Single-residue edits to a minibinder against an actinomycete LiaF-like protein

The starting design was a three-helix minibinder of 63 residues, modelled against a helical stretch and neighbouring loops of its target, the cell wall-active antibiotics response LiaF-like C-terminal domain-containing protein from Actinomycetes. All structures and binding outcomes described here were computed rather than measured.

Target sequence: MNSSISTTRTAADAAAEPVRLHVDHNAVKRLGNWTSADRFEVRARRGSVVLDLRSAQLPAGELVVDLDLDRALVKLLLPDDAVVDQRDIAWSGSGKVKDSVGQHNARKNKDAEPAADVRRVRLTGRIHSGEVRVARGGVAMLAAMFSREYVEDVKQARREGTWPTVDDPTRAPKNA

Starting design: SLYEMAKKMYEKLQKTFPDGEREDMKLLVEYDIYIIENSSLKDTKDGREEKEIAKIILSFLNQ

The predicted pose of the binder on its target:
């Protein structure tokens, strides 16, 4: 069936490898049902990354996004009620996590435990002069797509008579 | 409401691309619907809502 290399010595604590994303002066978008991993390592320098983490196929439990950003932007597409924990980020230079909806939900739920099935995302690692933006709810994907980079990809595809090169869960993995 | 959300997104789309590149905007919105319909997102509340919002936006673009 699949001839891909299997993991050696798969113990209970040798869980799936993290998805690693490396960008330098470019952009990467992972939209739709592009992964089943629960750990992500994002290294970005002078670039941007969009991660769609709304799929119901993602593993139960906490998703971990380990960041190593320098003058870079990461956008996370999350379910409306997801809980984001940013306390473990080591900041240097300017930057922030922009997530007004998440901050509102946290204040609203101070006295109650979040439901067990609520998506939890933990952000960790280092950010030097970078930003993380969280887009939530039914317009999250459209908001990620409304960028000049994404539109330029669409325009180029139209001129060439091809389909846009943005990630599509129904096609083969995109070449670097 | 989904209609009000769609209207706000449509205004943002027009602000982002003020030259009225209508066919490029349609392609973008149609591609969003395609992704949702061909993934597990179609079976989620968020996916269904985004698809409805996208359809409303597409109706604005078809005017």
């Amino acid at each position: 069936m699949n001839s891909s290399i299997s993991t050696t010595r798969t113990a209970a604590d040798a869980a799936a490898e993290p998805v690693r994303l490396h960008v330098d002066h470019n952009a990467v978008k992972r939209l739709g049902n592009w992964t089943s991993a629960d750990r992500f390592e994002v290294r970005a320098r002078r670039g941007s990354v969009v991660l769609d983490l709304r799929s119901a196929q993602l593993p139960a439990g906490e998703l971990v996004v380990d960041l190593d950003l320098d003058r870079a932007l990461v956008k996370l597409l999350l379910p409306d009620d997801a809980v984001v924990d940013q306390r473990d980020i080591a900041w240097s230079g300017s930057g922030k996590v922009k997530d007004s909806v998440g901050q509102h939900n946290a204040r609203k739920n101070k006295d109650a435990e979040p439901a067990a099935d609520v998506r939890r995302v933990r952000l960790t690692g280092r950010i030097h002069s970078g930003e993380v933006r969280v887009a939530r709810g039914g317009v999250a994907m459209l908001a990620a797509m409304f960028s000049r980079e994404y539109v330029e990809d669409v325009k180029q595809a139209r001129r060439e008579g091809t389909w846009p090169t943005v990630d599509d869960p129904t096609r083969a993995p995109k070449n670097a | 409401s989904l209609y009000e959300m769609a209207k706000k997104m449509y205004e943002k789309l027009q602000k982002t691309f003020p030259d009225g590149e209508r066919e490029d905007m349609k392609l973008l919105v149609e591609y969003d619907i395609y992704i949702i319909e061909n993934s597990s997102l179609k079976d989620t509340k968020d996916g269904r809502e985004e698809k409805e919002i996208a359809k409303i936006i597409l109706s604005f673009l078809n005017q």

Binder M5, M9 and L13 in helix 1, with L28, Y31, D32 and I35 in helix 2, covered a hydrophobic patch formed by target V139, M141, L142, A143, M145 and F146. Binder D24 in helix 2 formed a salt bridge with target R158, as did binder E50 in helix 3 with target R54. The loop joining these two helices met target R54, S55 and Q57. Each candidate carried one edit to the incumbent, the best binder so far, and was compared with it.

The first candidate, M9R in helix 1, was predicted to bind more weakly than the starting design. The methionine had rested against target V139, L142, A143 and F146, whereas the arginine variant could not be placed reliably. A charged group was probably ill suited to this nonpolar surface.

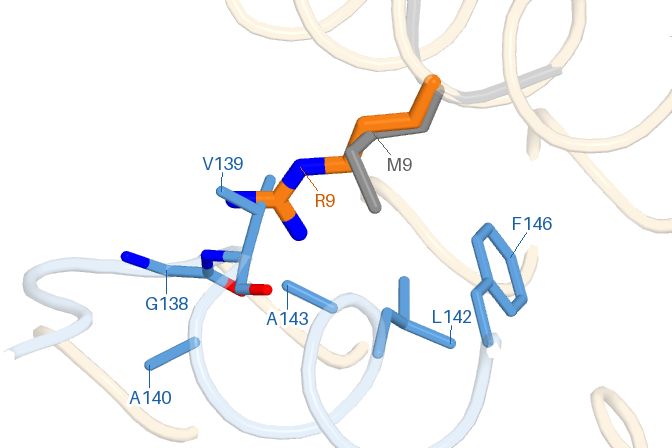
M9R overlaid on the earlier pose, with the old side chain in gray, the new one in orange and target residues including V139, L142, A143 and F146 in blue. Dashes in these pictures mark polar contacts in a single prediction; some don't hold up in repeat predictions, and the text doesn't count them.

E50Q, in helix 3, was predicted to diminish binding. Besides pairing with target R54, the glutamate had accepted hydrogen bonds from the backbone of target M141 and L142. The candidate yielded no dependable pose. Glutamine has nearly the same shape but is neutral, which suggested that the charge mattered.

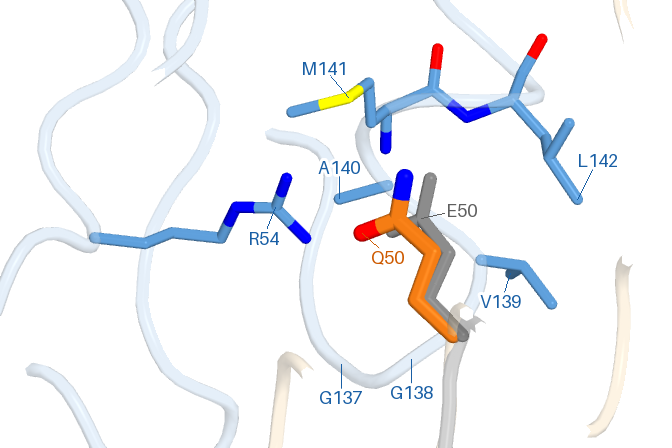
E50Q overlaid on the earlier pose, beside target R54 and G137 to L142.

With L28W in helix 2, predicted binding was weaker. The leucine had touched target M145 and F146, and the placement of the edited binder was uncertain. The indole ring may have been too large for the space available.

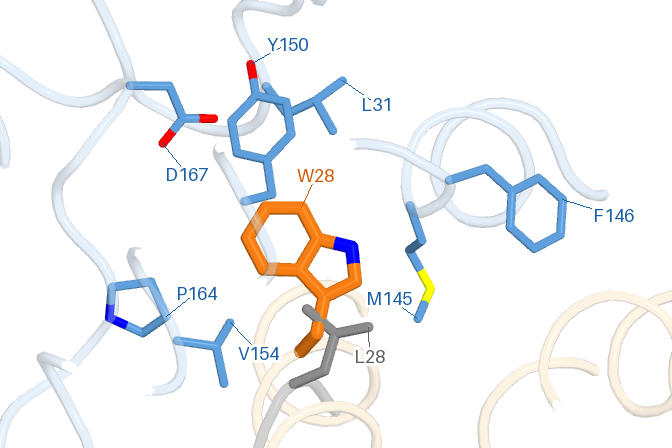
L28W with target residues including M145, F146, Y150 and V154.

D32V, in helix 2, was predicted to boost binding, and this candidate became the incumbent. Valine met the same target residues as aspartate had, M141, L142 and M145, so the likely benefit was the removal of a carboxylate from hydrophobic surroundings, where shedding its water is costly. Binder D24, I35 and L41 also gained contacts with target K155, L31 and G32, respectively.

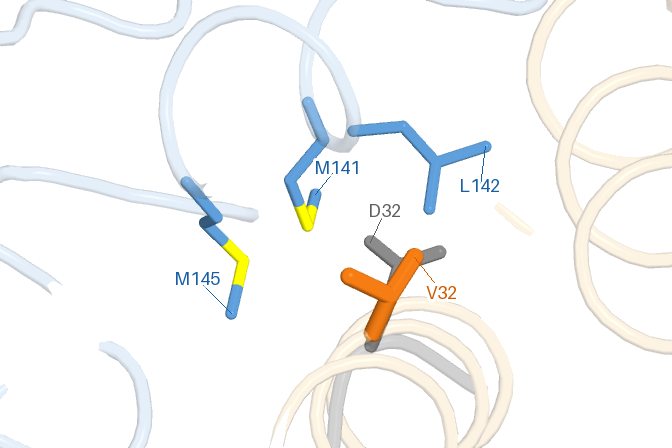
D32V with target M141, L142 and M145.

The candidate adding T16L in helix 1 was predicted to bind more tightly. Threonine had only grazed target F146, while leucine lay against F146, S147, R148 and V151. The longer, nonpolar side chain appeared to extend the buried surface, outweighing the loss of a salt bridge between binder D24 and target K155. The incumbent was now D32V+T16L.

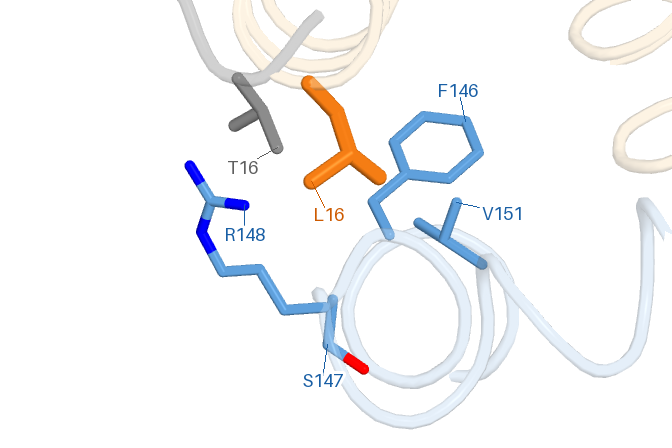
T16L with target F146, S147, R148 and V151.

I36F, in helix 2, made predicted binding much weaker. Phenylalanine engaged target M141, which isoleucine had scarcely reached, but binder L16, I35 and S39 lost their respective contacts with target R148, L31 and G32. The ring may have gained its local contact by pushing other parts of the interface apart.

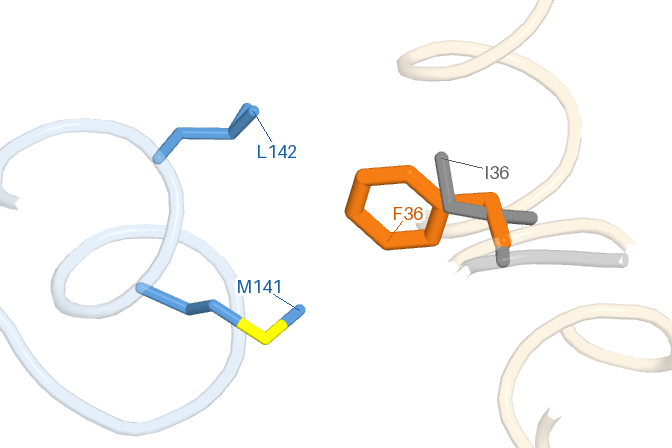
I36F near target M141 and L142, with the earlier binder overlaid on the new pose.

L41Q, in the loop between helices 2 and 3, was far inferior by the score. Leucine had leaned on target G32 and R54, whereas glutamine found no lasting partner. The binder shifted, and its M5 and M9 both parted from target V139. Nonpolar packing at this loop position seemed to help set the orientation of the whole binder.

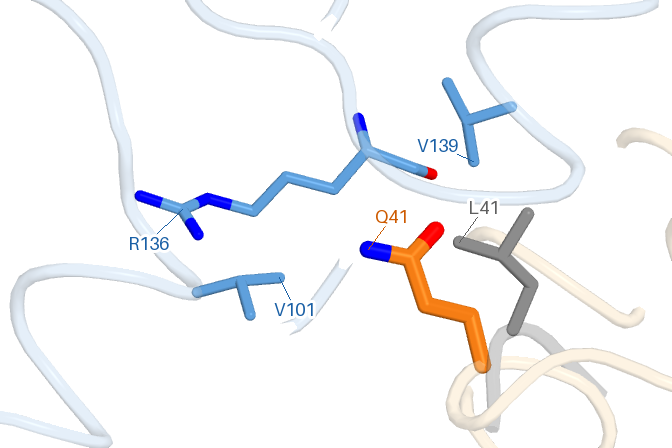
L41Q with target V101, R136 and V139, the earlier binder overlaid on the new pose.

Predicted binding was weaker with D46Q in helix 3. In the incumbent, the aspartate touched target G137 and formed a hydrogen bond with the backbone of target D80. Glutamine exchanged these for a contact with target P79, and the salt bridge from binder D24 to target R158 disappeared. The shorter side chain probably fitted these target loops better.

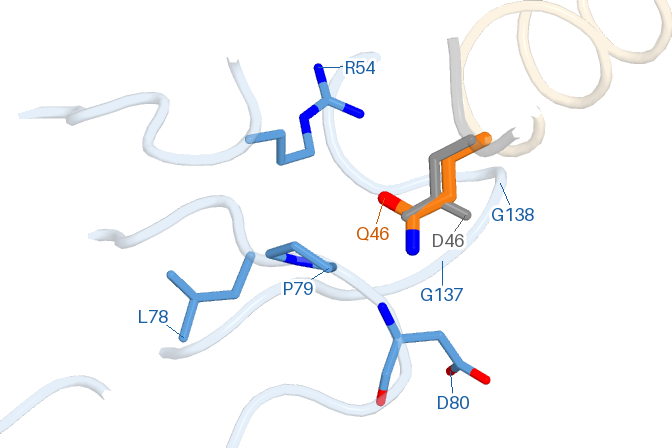
D46Q with target residues including P79, D80 and G137.

The E50V candidate was predicted to bind far more weakly. Valine kept only a contact with target L142, giving up the salt bridge to target R54 and the hydrogen bonds that the incumbent made to the backbone of target A140, M141 and L142. The binder also moved, losing helix 1 contacts with target V139 and A143. Although the neighbouring side chains were hydrophobic, the backbone amides at the start of this target helix apparently called for an acceptor.

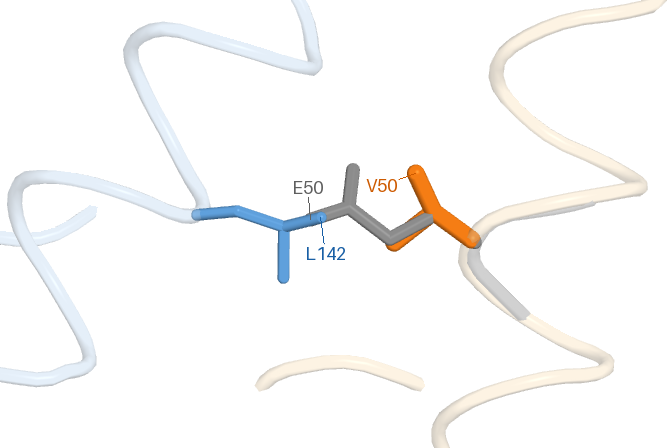
E50V beside target L142, with the earlier binder overlaid on the new pose.

S39N, in the loop after helix 2, was inferior to the incumbent by the score. Serine and asparagine both lay against target G32 and N33, so the contacts did not explain the difference.

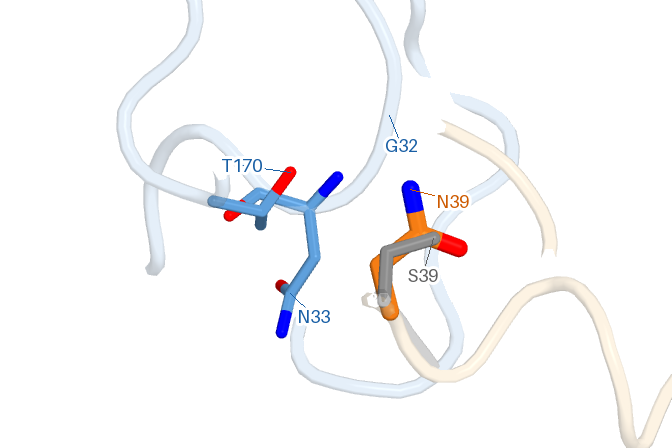
S39N with target G32, N33 and T170.

In helix 2, I35H was predicted to diminish binding. Isoleucine had contacted target L31 and M141. Histidine kept M141, added target M145 and formed a hydrogen bond with target D167, but left L31, while binder L16, L28 and S39 each lost a contact. The new polar interaction apparently did not repay the lost packing.

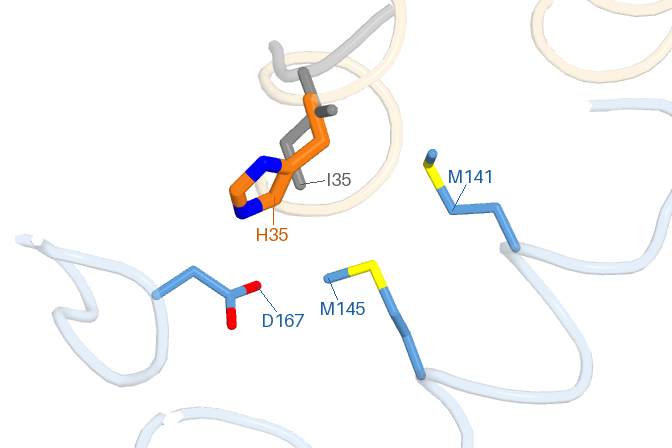
I35H with target M141, M145 and D167, the earlier binder overlaid on the new pose.

The helix 1 edit L13M gave weaker predicted binding. Either side chain touched only target F146, and the differences lay elsewhere. Among them, binder D24 switched its salt bridge from target R158 to K155, and binder L16 lost target R148, while binder Y31 and I35 gained contacts. These mixed changes pointed to no clear cause.

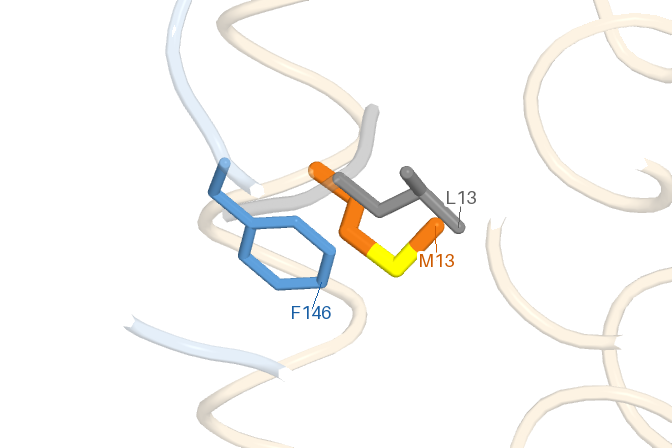
L13M beside target F146.

E50N was predicted to diminish binding greatly. Asparagine touched only target G138, with neither the glutamate's salt bridge nor its hydrogen bonds to the target backbone. Taken with the glutamine and valine candidates, this suggested that position 50 depended on both charge and reach, since all three neutral replacements fell behind and the two shorter ones did so by a large margin.

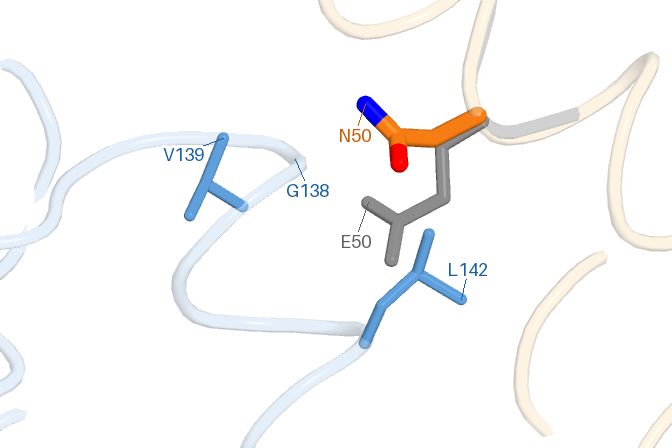
E50N with target G138, V139 and L142, the earlier binder overlaid on the new pose.

With Y31Q in helix 2, the binder was predicted to bind much more weakly. Tyrosine had spanned target M145 and the target loop residues W163, P164 and V166. Glutamine retained M145 and reached target Y150 but let go of that loop, and binder L16 lost target S147 and R148. A slender amide probably could not replace the broad aromatic face.

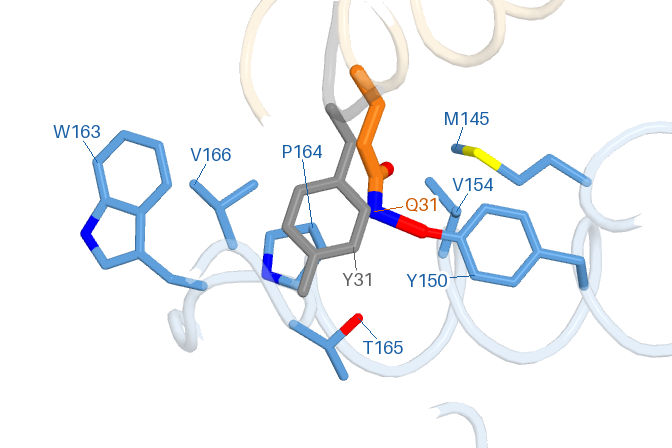
Y31Q with target residues including M145, Y150, W163, P164 and V166.

V32H was far inferior by the score. Valine had sat among target M141, L142 and M145, and no trustworthy arrangement emerged for the histidine variant. Because valine had also outperformed aspartate, the site appeared to prefer a compact, nonpolar side chain to a charged or a larger polar one.

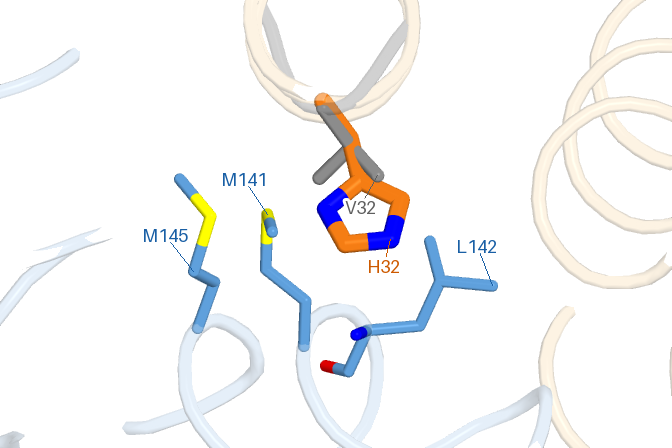
V32H overlaid on the earlier pose, among target M141, L142 and M145.

Predicted binding was much weaker after D24R in helix 2. The aspartate had touched target K155 and formed a salt bridge with target R158. Arginine removed that pairing and brought a positive charge close to K155, making repulsion a likely contributor. Binder L16 also lost target R148 and V151.

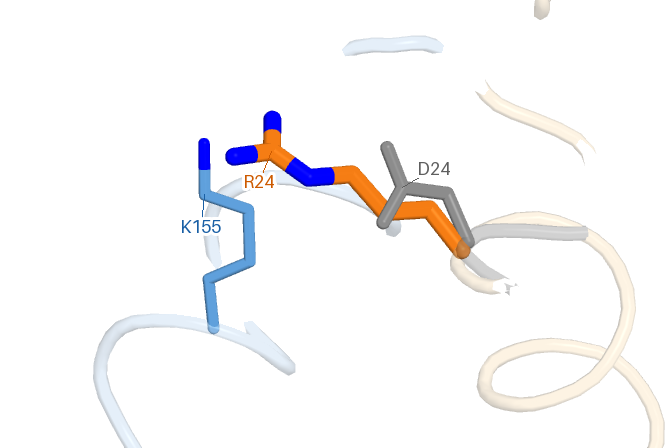
D24R near target K155, with the earlier binder overlaid on the new pose.

S40D, in the loop after helix 2, made predicted binding much stronger and was carried forward into the incumbent. Serine had formed a hydrogen bond with target S55. Aspartate kept a bond to S55, nestled against target S55 and A56, and added hydrogen bonds to the backbone of target A56 and Q57, while its own backbone bonded to target N33. A carboxylate is well suited to neighbouring backbone amides, and this network probably outweighed the contacts lost between binder M9 and target V139 and between binder V32 and target M145.

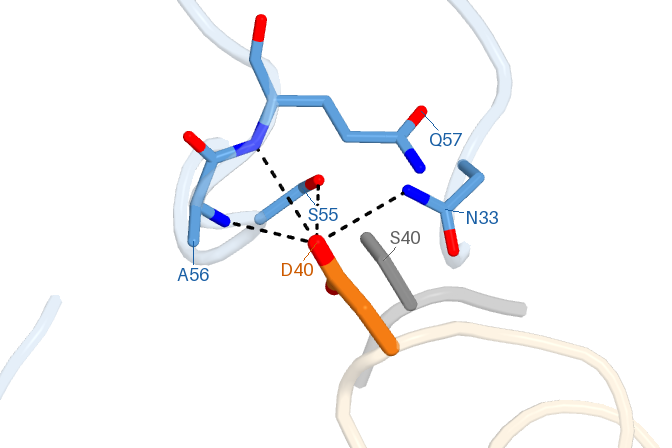
S40D with target N33, S55, A56 and Q57.

At the adjacent loop position, the L41H candidate was predicted to bind far more weakly than the incumbent. Histidine preserved the leucine's contact with target R54 and added a hydrogen bond to target D52. However, binder L27 lost target A157 and K174, and binder L28 lost target M145 even as binder V32 regained it. As with glutamine, a polar replacement for this leucine seemed to disturb packing well beyond the loop.

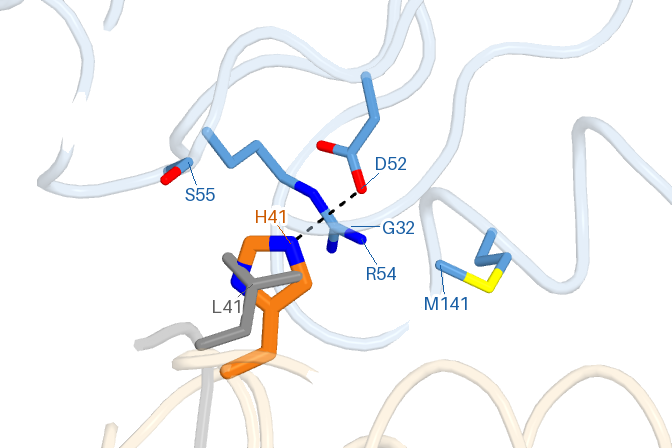
L41H with target G32, D52, R54, S55 and M141.

The best design overall was T16L+D32V+S40D. Its predicted binding was much stronger than that of the starting design, and its interface was modelled with confidence.

Final design: SLYEMAKKMYEKLQKLFPDGEREDMKLLVEYVIYIIENSDLKDTKDGREEKEIAKIILSFLNQ

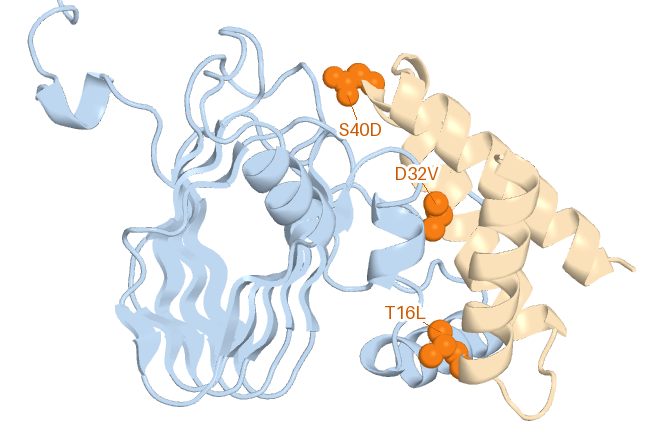
The whole final complex, with the target in pale blue, the binder in pale orange and the side chains changed by T16L+D32V+S40D as orange spheres.

Taken together, the predictions favored a binder that covered the target surface from V139 to V154 with nonpolar side chains of fitting size: methionine at binder position 9, leucine at 13, 16 and 28, valine at 32 and isoleucine at 35. They also favored an aromatic residue at binder position 31, reaching from target M145 to W163 and P164, and leucine at binder position 41 against target R54.

Around that core, the predictions favored acidic side chains. Binder E50 joined target R54 to the backbone of A140 to L142, binder D40 engaged the target loop from S55 to Q57, and binder D24 faced target K155 and R158. Aspartate at binder position 46 and serine at 39 were each preferred to a larger amide. The changes to avoid were charged or polar groups at the hydrophobic positions, even when they added a hydrogen bond, bulky rings at binder positions 28 and 36, a neutral residue at 50 and a positive charge at 24.